Our target was a carboxypeptidase regulatory-like domain-containing protein from Actinomycetes: MRLDPGAHVHGTVRNRAGHPVDDARVTLLDAAGNTVATTVTDAHGAYAFNDLDTGDYTVIASGYAPQAVPLRVSGEGEKDADMNLGH

We started from this antibody Fv: VH: QVQLQQSGAELVKPGASVKLSCKASGYTSPVPFMNWVRQRPEQGLEWIGWIFPLNGKIQYNEKFKGKATLTTDTSSSTAYMQLSRLTSEDSAVYFCARWDFPDDNMYWGQGTLVTVSA VL: DIVMTQSPATLSVTPGDRVSLSCRASQSINNLLHWYQQKSHESPRLLIKYASELVSGIPSRFSGSGSGSDFTLSINSVEPEDVGVYYCQNNNRVPRTFGAGTKLELK

Here is the predicted structure of the unmutated complex.
């Protein structure tokens, strides 16, 4: 098995007023529908997923008026997937 | 609170197709996963698949690929499952179940009985 | 497909008993496991999500533990209304398979 450092995805979850949302669950699905990871946001609304393989993903933030964002990951590096609840 | 109302029981002959519906009402999220689950008589639960209306993605249990076809009508908040080429082995109760992200919870419909009889 | 193996198949209990229901996954599913209760002639309902998070409105006598491939649903003092079938579900991989269920019945 070849081990390449993957991409890192990070972002923030905010409400309509632009305030960070603490303790929101963020779920990462791959293209096949597998749940790759889940996490919760911190006090600053921040979340991260590390060492992602190349592929298409869906990032879902749970909470009031949830949001799902398609995310393409290719190569290595940092990706940003900020999300706003309440839209 | 999300409520799921499924269509009524079906009595059909082998080889037929049926289209089951599942209508969501109440405080609905724009980002639901609608799951479909089969329960044959005196047996457990079998995951058929899900549809994600926001982006139109559909995932099937390979066992049901070609048997089940999932669609939605977002304007009526209704999910559909068509079951094709029915045999007696398809006689079961079919549930829809919606994962609702605001509550981070799953809500189930009442089930639709499908009976396949010659 | 991930095979979810539940044991025992049937569990006969007396009200007040502390019981544990086992669920094993054929490969690691981290904490991505849900538990459901289905009473006779009813739809299933979610009891525990993500292995250990109690769903709002579910009695506190229910609890879940485990991660990886070994999971347990516990009822610390069984009530007569707890009779039914309990299913675990892999929420990690497609297909999102269920176990065969554990039937909880009164002696």

Numbering runs sequentially along each chain, and I'll label antibody residues heavy or light. Every structure and outcome here was computed, and none was confirmed by experiment.

Picture the site in three parts. Target Leu29, Ile60, Pro66 and Ala68 formed a hydrophobic patch, covered by heavy Val31, Phe33, Phe52, Leu54, Phe101 and Pro102. The target loop from Ala31 to Thr35 offered hydrogen bonds, mostly to light CDR3. And target Arg25 lay against light Tyr50, forming salt bridges with heavy Asp104 and light Glu53.

Each round began from the best design so far, which I'll call the parent.

## Round 1

The variant with heavy Phe33 to Tyr, heavy Asp104 to Glu and light Tyr50 to Trp looked like a far worse binder than the parent in the prediction. It could not be placed reliably on the target, so we had no new contacts to read. All three side chains grew, perhaps crowding the hydrophobic patch or target Arg25. The parent stayed.

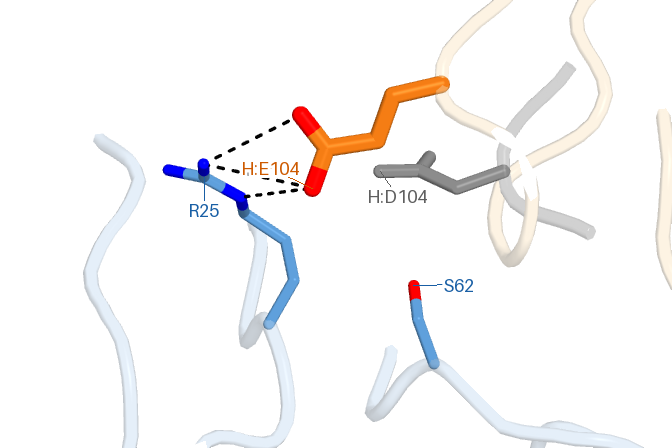
Here is heavy Asp104 to Glu, with the old side chain gray, the new one orange, and target Arg25 and Ser62 blue. Dashes in these pictures mark polar contacts in a single prediction; the text goes by what most predictions agree on, which may be fewer bonds.

## Round 2

Heavy Leu54 to Phe with light Asn92 to Lys seemed to leave predicted affinity higher. The phenylalanine still rested on target Ala68, while the lysine kept the backbone pairing with target Thr35 and added a hydrogen bond to that backbone. Heavy Asp104 gained a bond to target Ser62, though heavy Phe52 and Phe101 lost some packing. Either mutation could have helped, and both went forward.

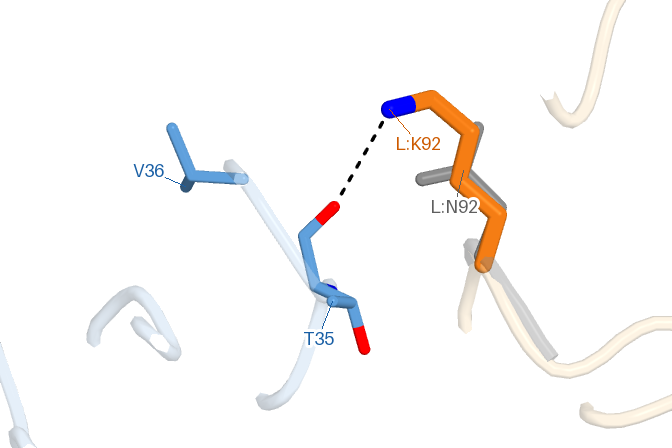
Light Asn92 to Lys appears beside target Thr35 and Val36.

## Round 3

The modeled complex suggested that heavy Asp104 to Gln with light Arg93 to Tyr loosened binding. The glutamine hydrogen-bonded to target Arg25, but the salt bridge and the bond to target Ser62 were gone. The tyrosine settled against target Asn34, which the arginine had only grazed. Losing the charge pair may have outweighed that packing, and we kept the parent.

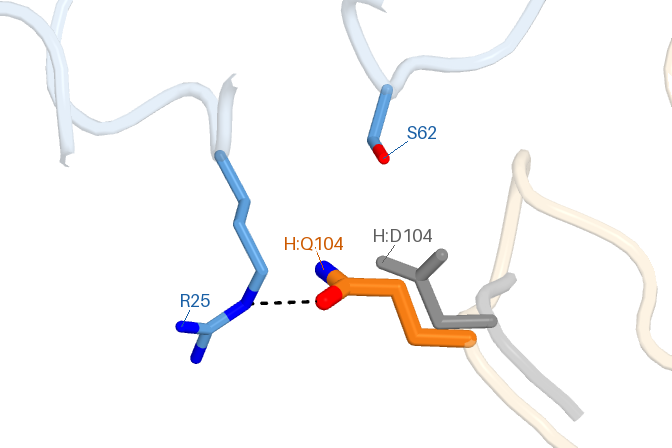
Heavy Asp104 to Gln is drawn with target Arg25 and Ser62.

## Round 4

After heavy Asp104 to Glu and light Tyr50 to Arg, predicted binding deteriorated sharply. Glutamate preserved the salt bridge to target Arg25 but lost the bond to target Ser62, and light Asn91 lost its bond to target Thr35. The new arginine also put a positive charge beside target Arg25, where repulsion was likely. Neither mutation was kept.

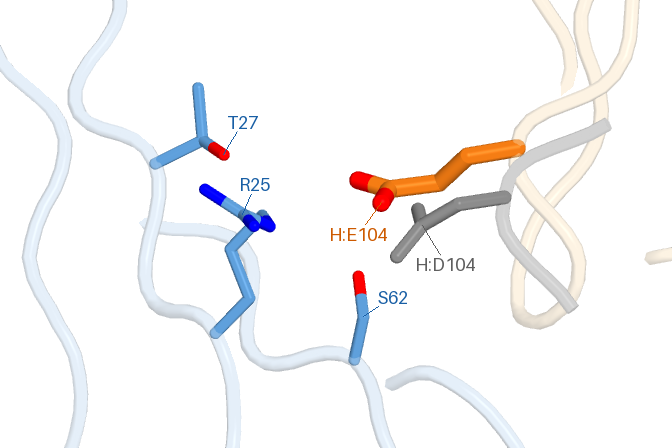
This is heavy Asp104 to Glu with target Arg25, Thr27 and Ser62.

## Round 5

In the computed complex, the light Tyr50 to Gln variant bound far less favorably than the parent. Tyrosine had lain against target Arg25, whereas glutamine found no lasting partner. Heavy Phe52 also left target Ile60, and heavy Asp104 lost target Ser62. An aromatic face suits arginine's flat, charged end, so the ring probably helped seat the interface. Tyrosine stayed.

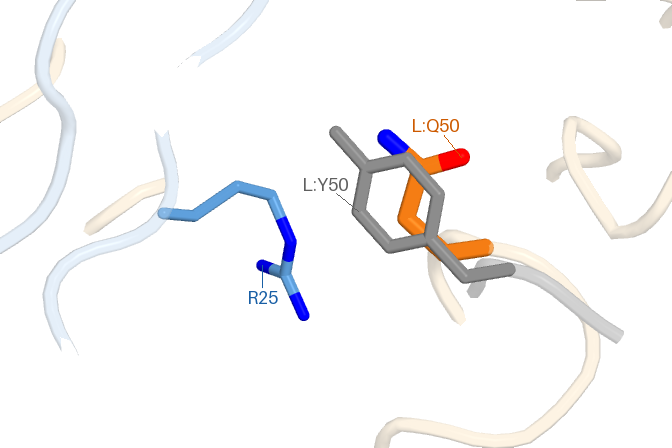
Light Tyr50 to Gln is shown with target Arg25.

## Round 6

The heavy Phe33 to Val variant looked, as modeled, like a much poorer binder than the parent. Phenylalanine had reached target Leu29 and Ile60, and valine held neither. Valine is hydrophobic too, so the trouble was plausibly its short reach. Fresh packing by heavy Pro30 and Val31 did not compensate, and the mutation was dropped.

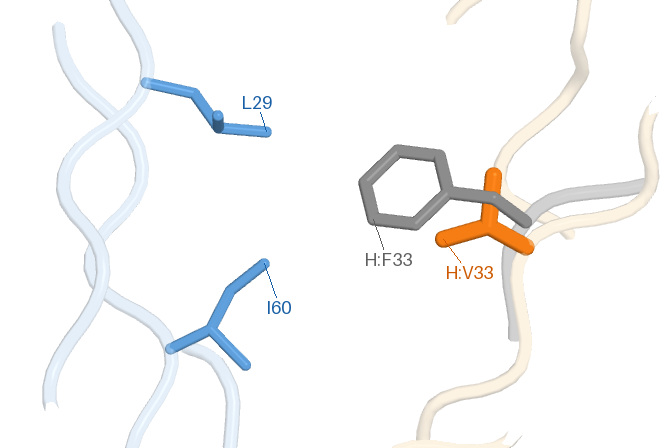
Heavy Phe33 to Val appears with target Leu29 and Ile60.

## Round 7

Heavy Phe101 to Leu with light Leu32 to Glu appeared to leave computed affinity lower. The new leucine touched target Ser62 and Pro66, but gave up target Ile60 and a backbone hydrogen bond with target Gly63. The glutamate stayed against target Thr35 and bonded to target Thr38. That added bond did not rescue the pair, and the parent remained.

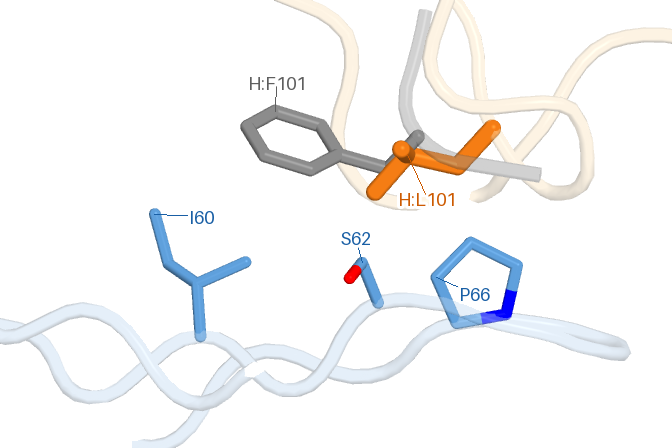
Here is heavy Phe101 to Leu with target Ile60, Ser62 and Pro66.

## Round 8

The model suggested that heavy Lys57 to Leu tightened binding relative to the parent. Lysine had just brushed target Ala31; leucine brushed target Ala32 and Gly33 as well. Meanwhile, heavy Val31 reached target Ala68 and heavy Phe54 reached target Val69. A nonpolar side chain may suit this small, uncharged stretch, although with such faint contacts the benefit could have been indirect. This became the parent.

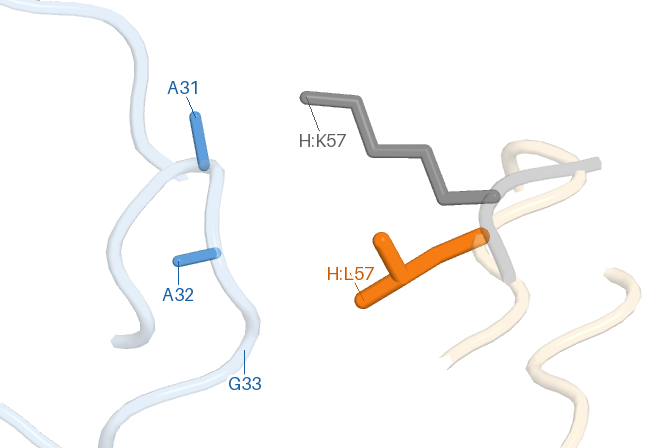
Heavy Lys57 to Leu is drawn beside target Ala31, Ala32 and Gly33.

## Round 9

With heavy Gln59 to Ile, heavy Pro102 to Trp and light Tyr50 to Asp, modeled binding weakened. Tryptophan extended from target Pro66 onto Tyr64 and Ala65, and aspartate traded ring packing on target Arg25 for a salt bridge. Isoleucine, though, lost glutamine's hydrogen bond to the target Ala32 backbone. Notice that attractive new contacts need not repay the ones they replace. The parent stayed.

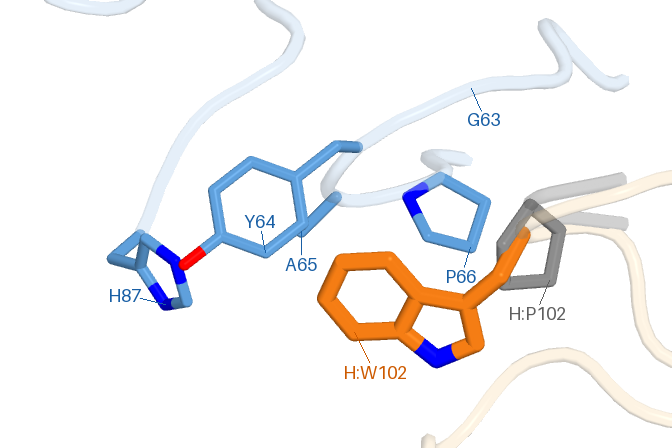
Heavy Pro102 to Trp appears with target Gly63, Tyr64, Ala65 and Pro66.

## Round 10

The light Asn91 to Phe variant was computed to bind less favorably than the parent. Its backbone hydrogen bond to target Thr35 survived, so the local contacts did not explain the result. Elsewhere, heavy Tyr27 left target Tyr64 and heavy Gln59 lost its bond to target Ala32. We continued from the same parent.

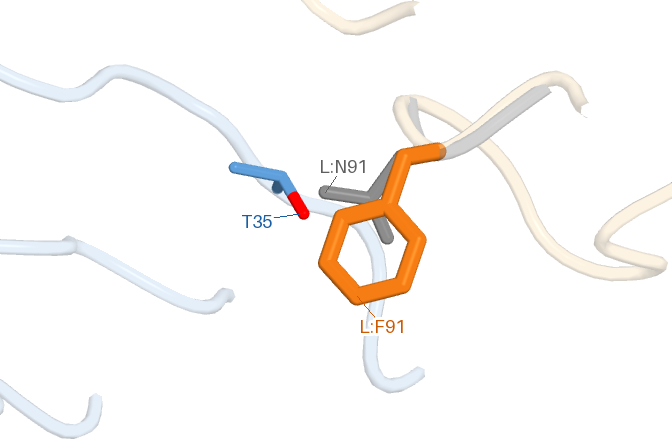
This is light Asn91 to Phe beside target Thr35.

## Round 11

The variant with heavy Ser29 to Arg, heavy Asp104 to Asn and light Leu32 to Met looked like a far weaker binder in the model. The original residues had engaged target Pro66, Arg25, Ser62 and Thr35, but the variant yielded no trustworthy arrangement. Removing an acidic partner of target Arg25 was one possible cause. All three were discarded.

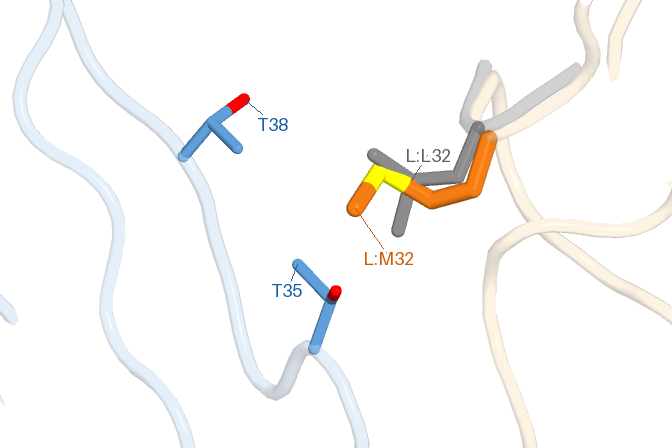
Light Leu32 to Met is shown near target Thr35 and Thr38, with the variant laid onto the parent's pose.

## Round 12

Heavy Leu57 to Lys, light Lys92 to Gln and light Arg93 to Lys together seemed to lower predicted affinity. The first undid round 8, retreating from target Ala32 and Gly33. Light Gln92 kept the backbone pairing with target Thr35 but lost the additional bond, while light Lys93 leaned more firmly on target Asn34. The reversal probably contributed, and the parent stood.

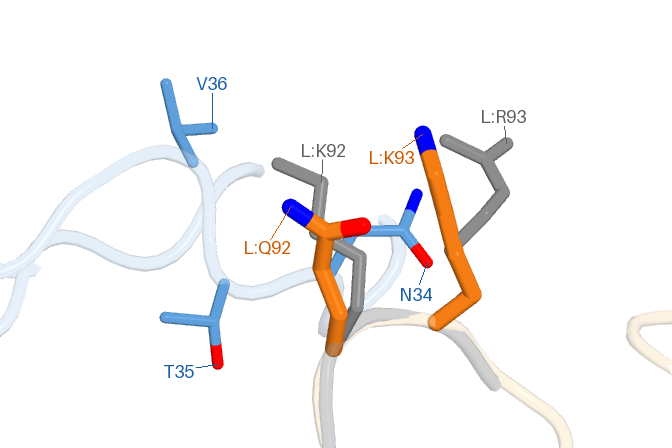
Light Lys92 to Gln and Arg93 to Lys appear with target Asn34, Thr35 and Val36.

## Round 13

The modeled complex indicated that heavy Phe33 to Leu, heavy Phe101 to Tyr and light Asn91 to Ser loosened binding greatly. Heavy Leu33 lost target Leu29, echoing the valine. Heavy Tyr101 kept target Ile60 but lost target Pro66 and the bonds to target Ser62 and Gly63. Since light Ser91 still bonded to target Thr35, the heavy mutations were the likelier causes. None went forward.

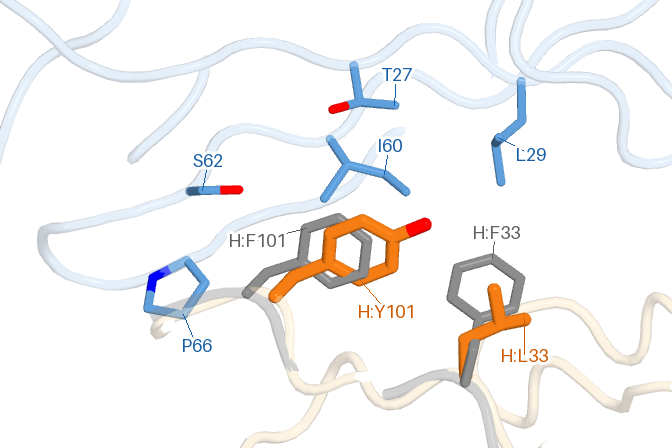
Heavy Phe101 to Tyr and Phe33 to Leu are drawn with target Thr27, Leu29, Ile60, Ser62 and Pro66.

## Round 14

Following heavy Phe101 to Met and light Tyr50 to Pro, predicted binding fell steeply. Methionine lay on target Thr27, Leu29 and Ile60, abandoning target Ser62, Gly63 and Pro66. Proline lost the contact with target Arg25. Two parts of the site apparently suffered together, and we kept the parent.

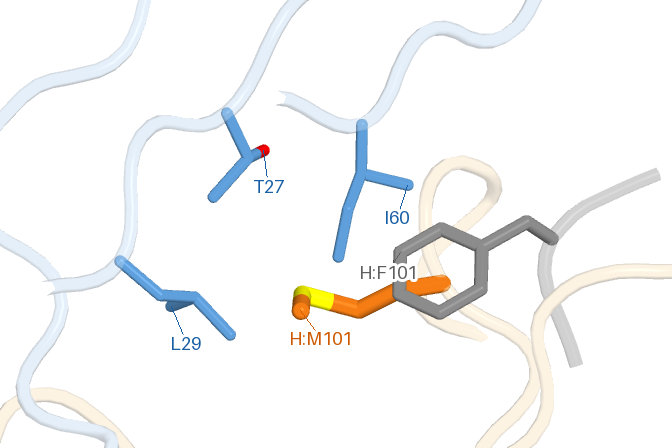
Heavy Phe101 to Met appears with target Thr27, Leu29 and Ile60, with the parent laid onto the new pose.

## Round 15

In the computed complex, the variant with heavy Tyr27 to Met and light Tyr50 to Trp bound much less favorably. Methionine let go of target Tyr64, while tryptophan still covered target Arg25. Heavy Phe54 and Gln59 also lost contacts. Either the missing heavy-chain ring or the bulkier light-chain one could have been responsible. Both mutations were dropped.

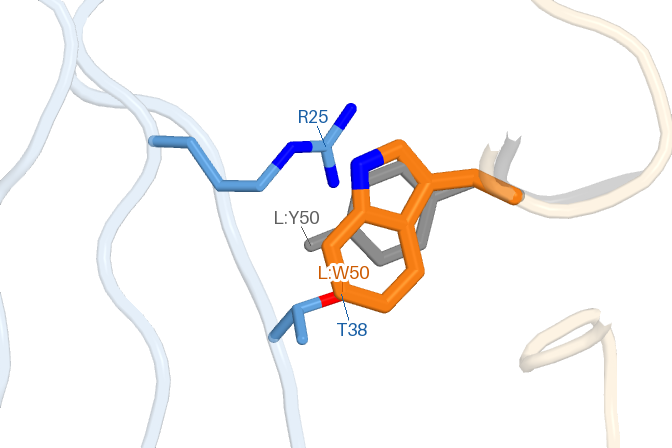
Here is light Tyr50 to Trp with target Arg25 and Thr38.

## Round 16

The variant with heavy Pro53 to Leu, heavy Pro102 to Ala and light Asn91 to Phe looked like a better binder than the parent in the prediction. Heavy position 53 still had no stable target contact, heavy Ala102 kept target Pro66, and light Phe91 kept the bond to target Thr35. The gains lay elsewhere, with heavy Val31 on target Gln67 and heavy Phe52 on target Leu29.

Remember that light Phe91 had fared worse alone, so replacing the prolines may have let the heavy loops settle differently. All three went forward.

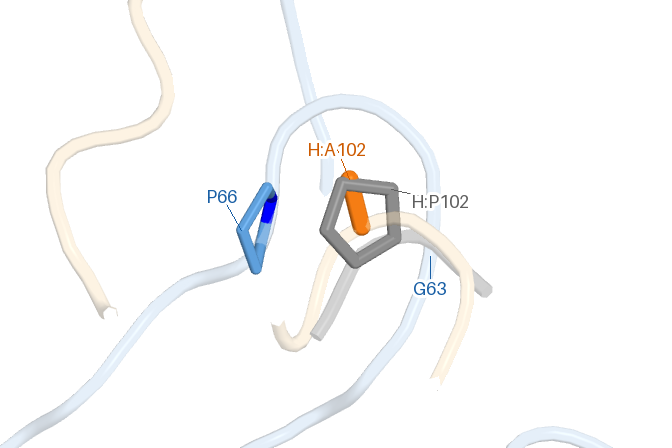
Heavy Pro102 to Ala is shown with target Gly63 and Pro66.

## Round 17

Heavy Pro32 to Ala appeared to raise predicted affinity. Neither residue steadily touched the target. Yet heavy Phe101 picked up target Thr27 and a backbone bond to target Ser62, and heavy Ala102 paired backbones with target Gly63, although light Val94 left target Gly33. Removing proline's constraint perhaps helped neighboring heavy CDR3 fit. We kept the mutation.

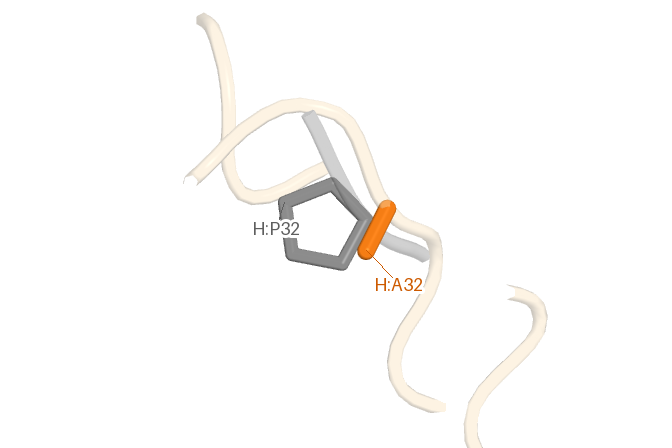
Heavy Pro32 to Ala is shown with no target residue near enough to draw.

## What the predictions favored

The round 17 design was the best overall, predicted to bind far better than the start: VH: QVQLQQSGAELVKPGASVKLSCKASGYTSPVAFMNWVRQRPEQGLEWIGWIFLFNGLIQYNEKFKGKATLTTDTSSSTAYMQLSRLTSEDSAVYFCARWDFADDNMYWGQGTLVTVSA VL: DIVMTQSPATLSVTPGDRVSLSCRASQSINNLLHWYQQKSHESPRLLIKYASELVSGIPSRFSGSGSGSDFTLSINSVEPEDVGVYYCQNFKRVPRTFGAGTKLELK

It carried heavy Pro32 to Ala, Pro53 to Leu, Leu54 to Phe, Lys57 to Leu and Pro102 to Ala, plus light Asn91 to Phe and Asn92 to Lys.

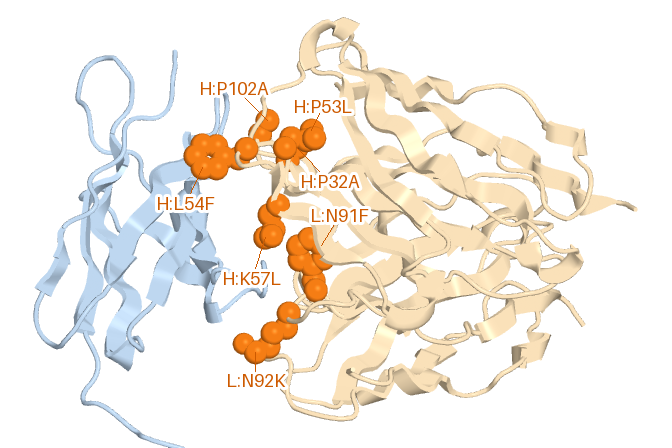
The whole final complex shows the target pale blue, the binder pale orange and the changed side chains as orange spheres.

So what did this target want? Over the hydrophobic patch, the predictions favored phenylalanine at heavy 33 and 101, supported by heavy Val31, Phe52 and Phe54. At target Arg25, they favored light Tyr50 and the short acid of heavy Asp104, alongside the unchanged light Glu53. Along the target's Ala31 to Thr35 loop, they favored nonpolar heavy Leu57 and hydrogen bonds from heavy Gln59 and light CDR3, including Lys92. Away from direct contact, alanine did better than proline at heavy 32.

The predictions argued against shrinking heavy Phe33, removing the light Tyr50 ring or returning lysine to heavy 57. Every variant altering heavy Phe101 or Asp104 also lost, though always with other mutations present. The designs that advanced left those central side chains intact and adjusted the loops around them.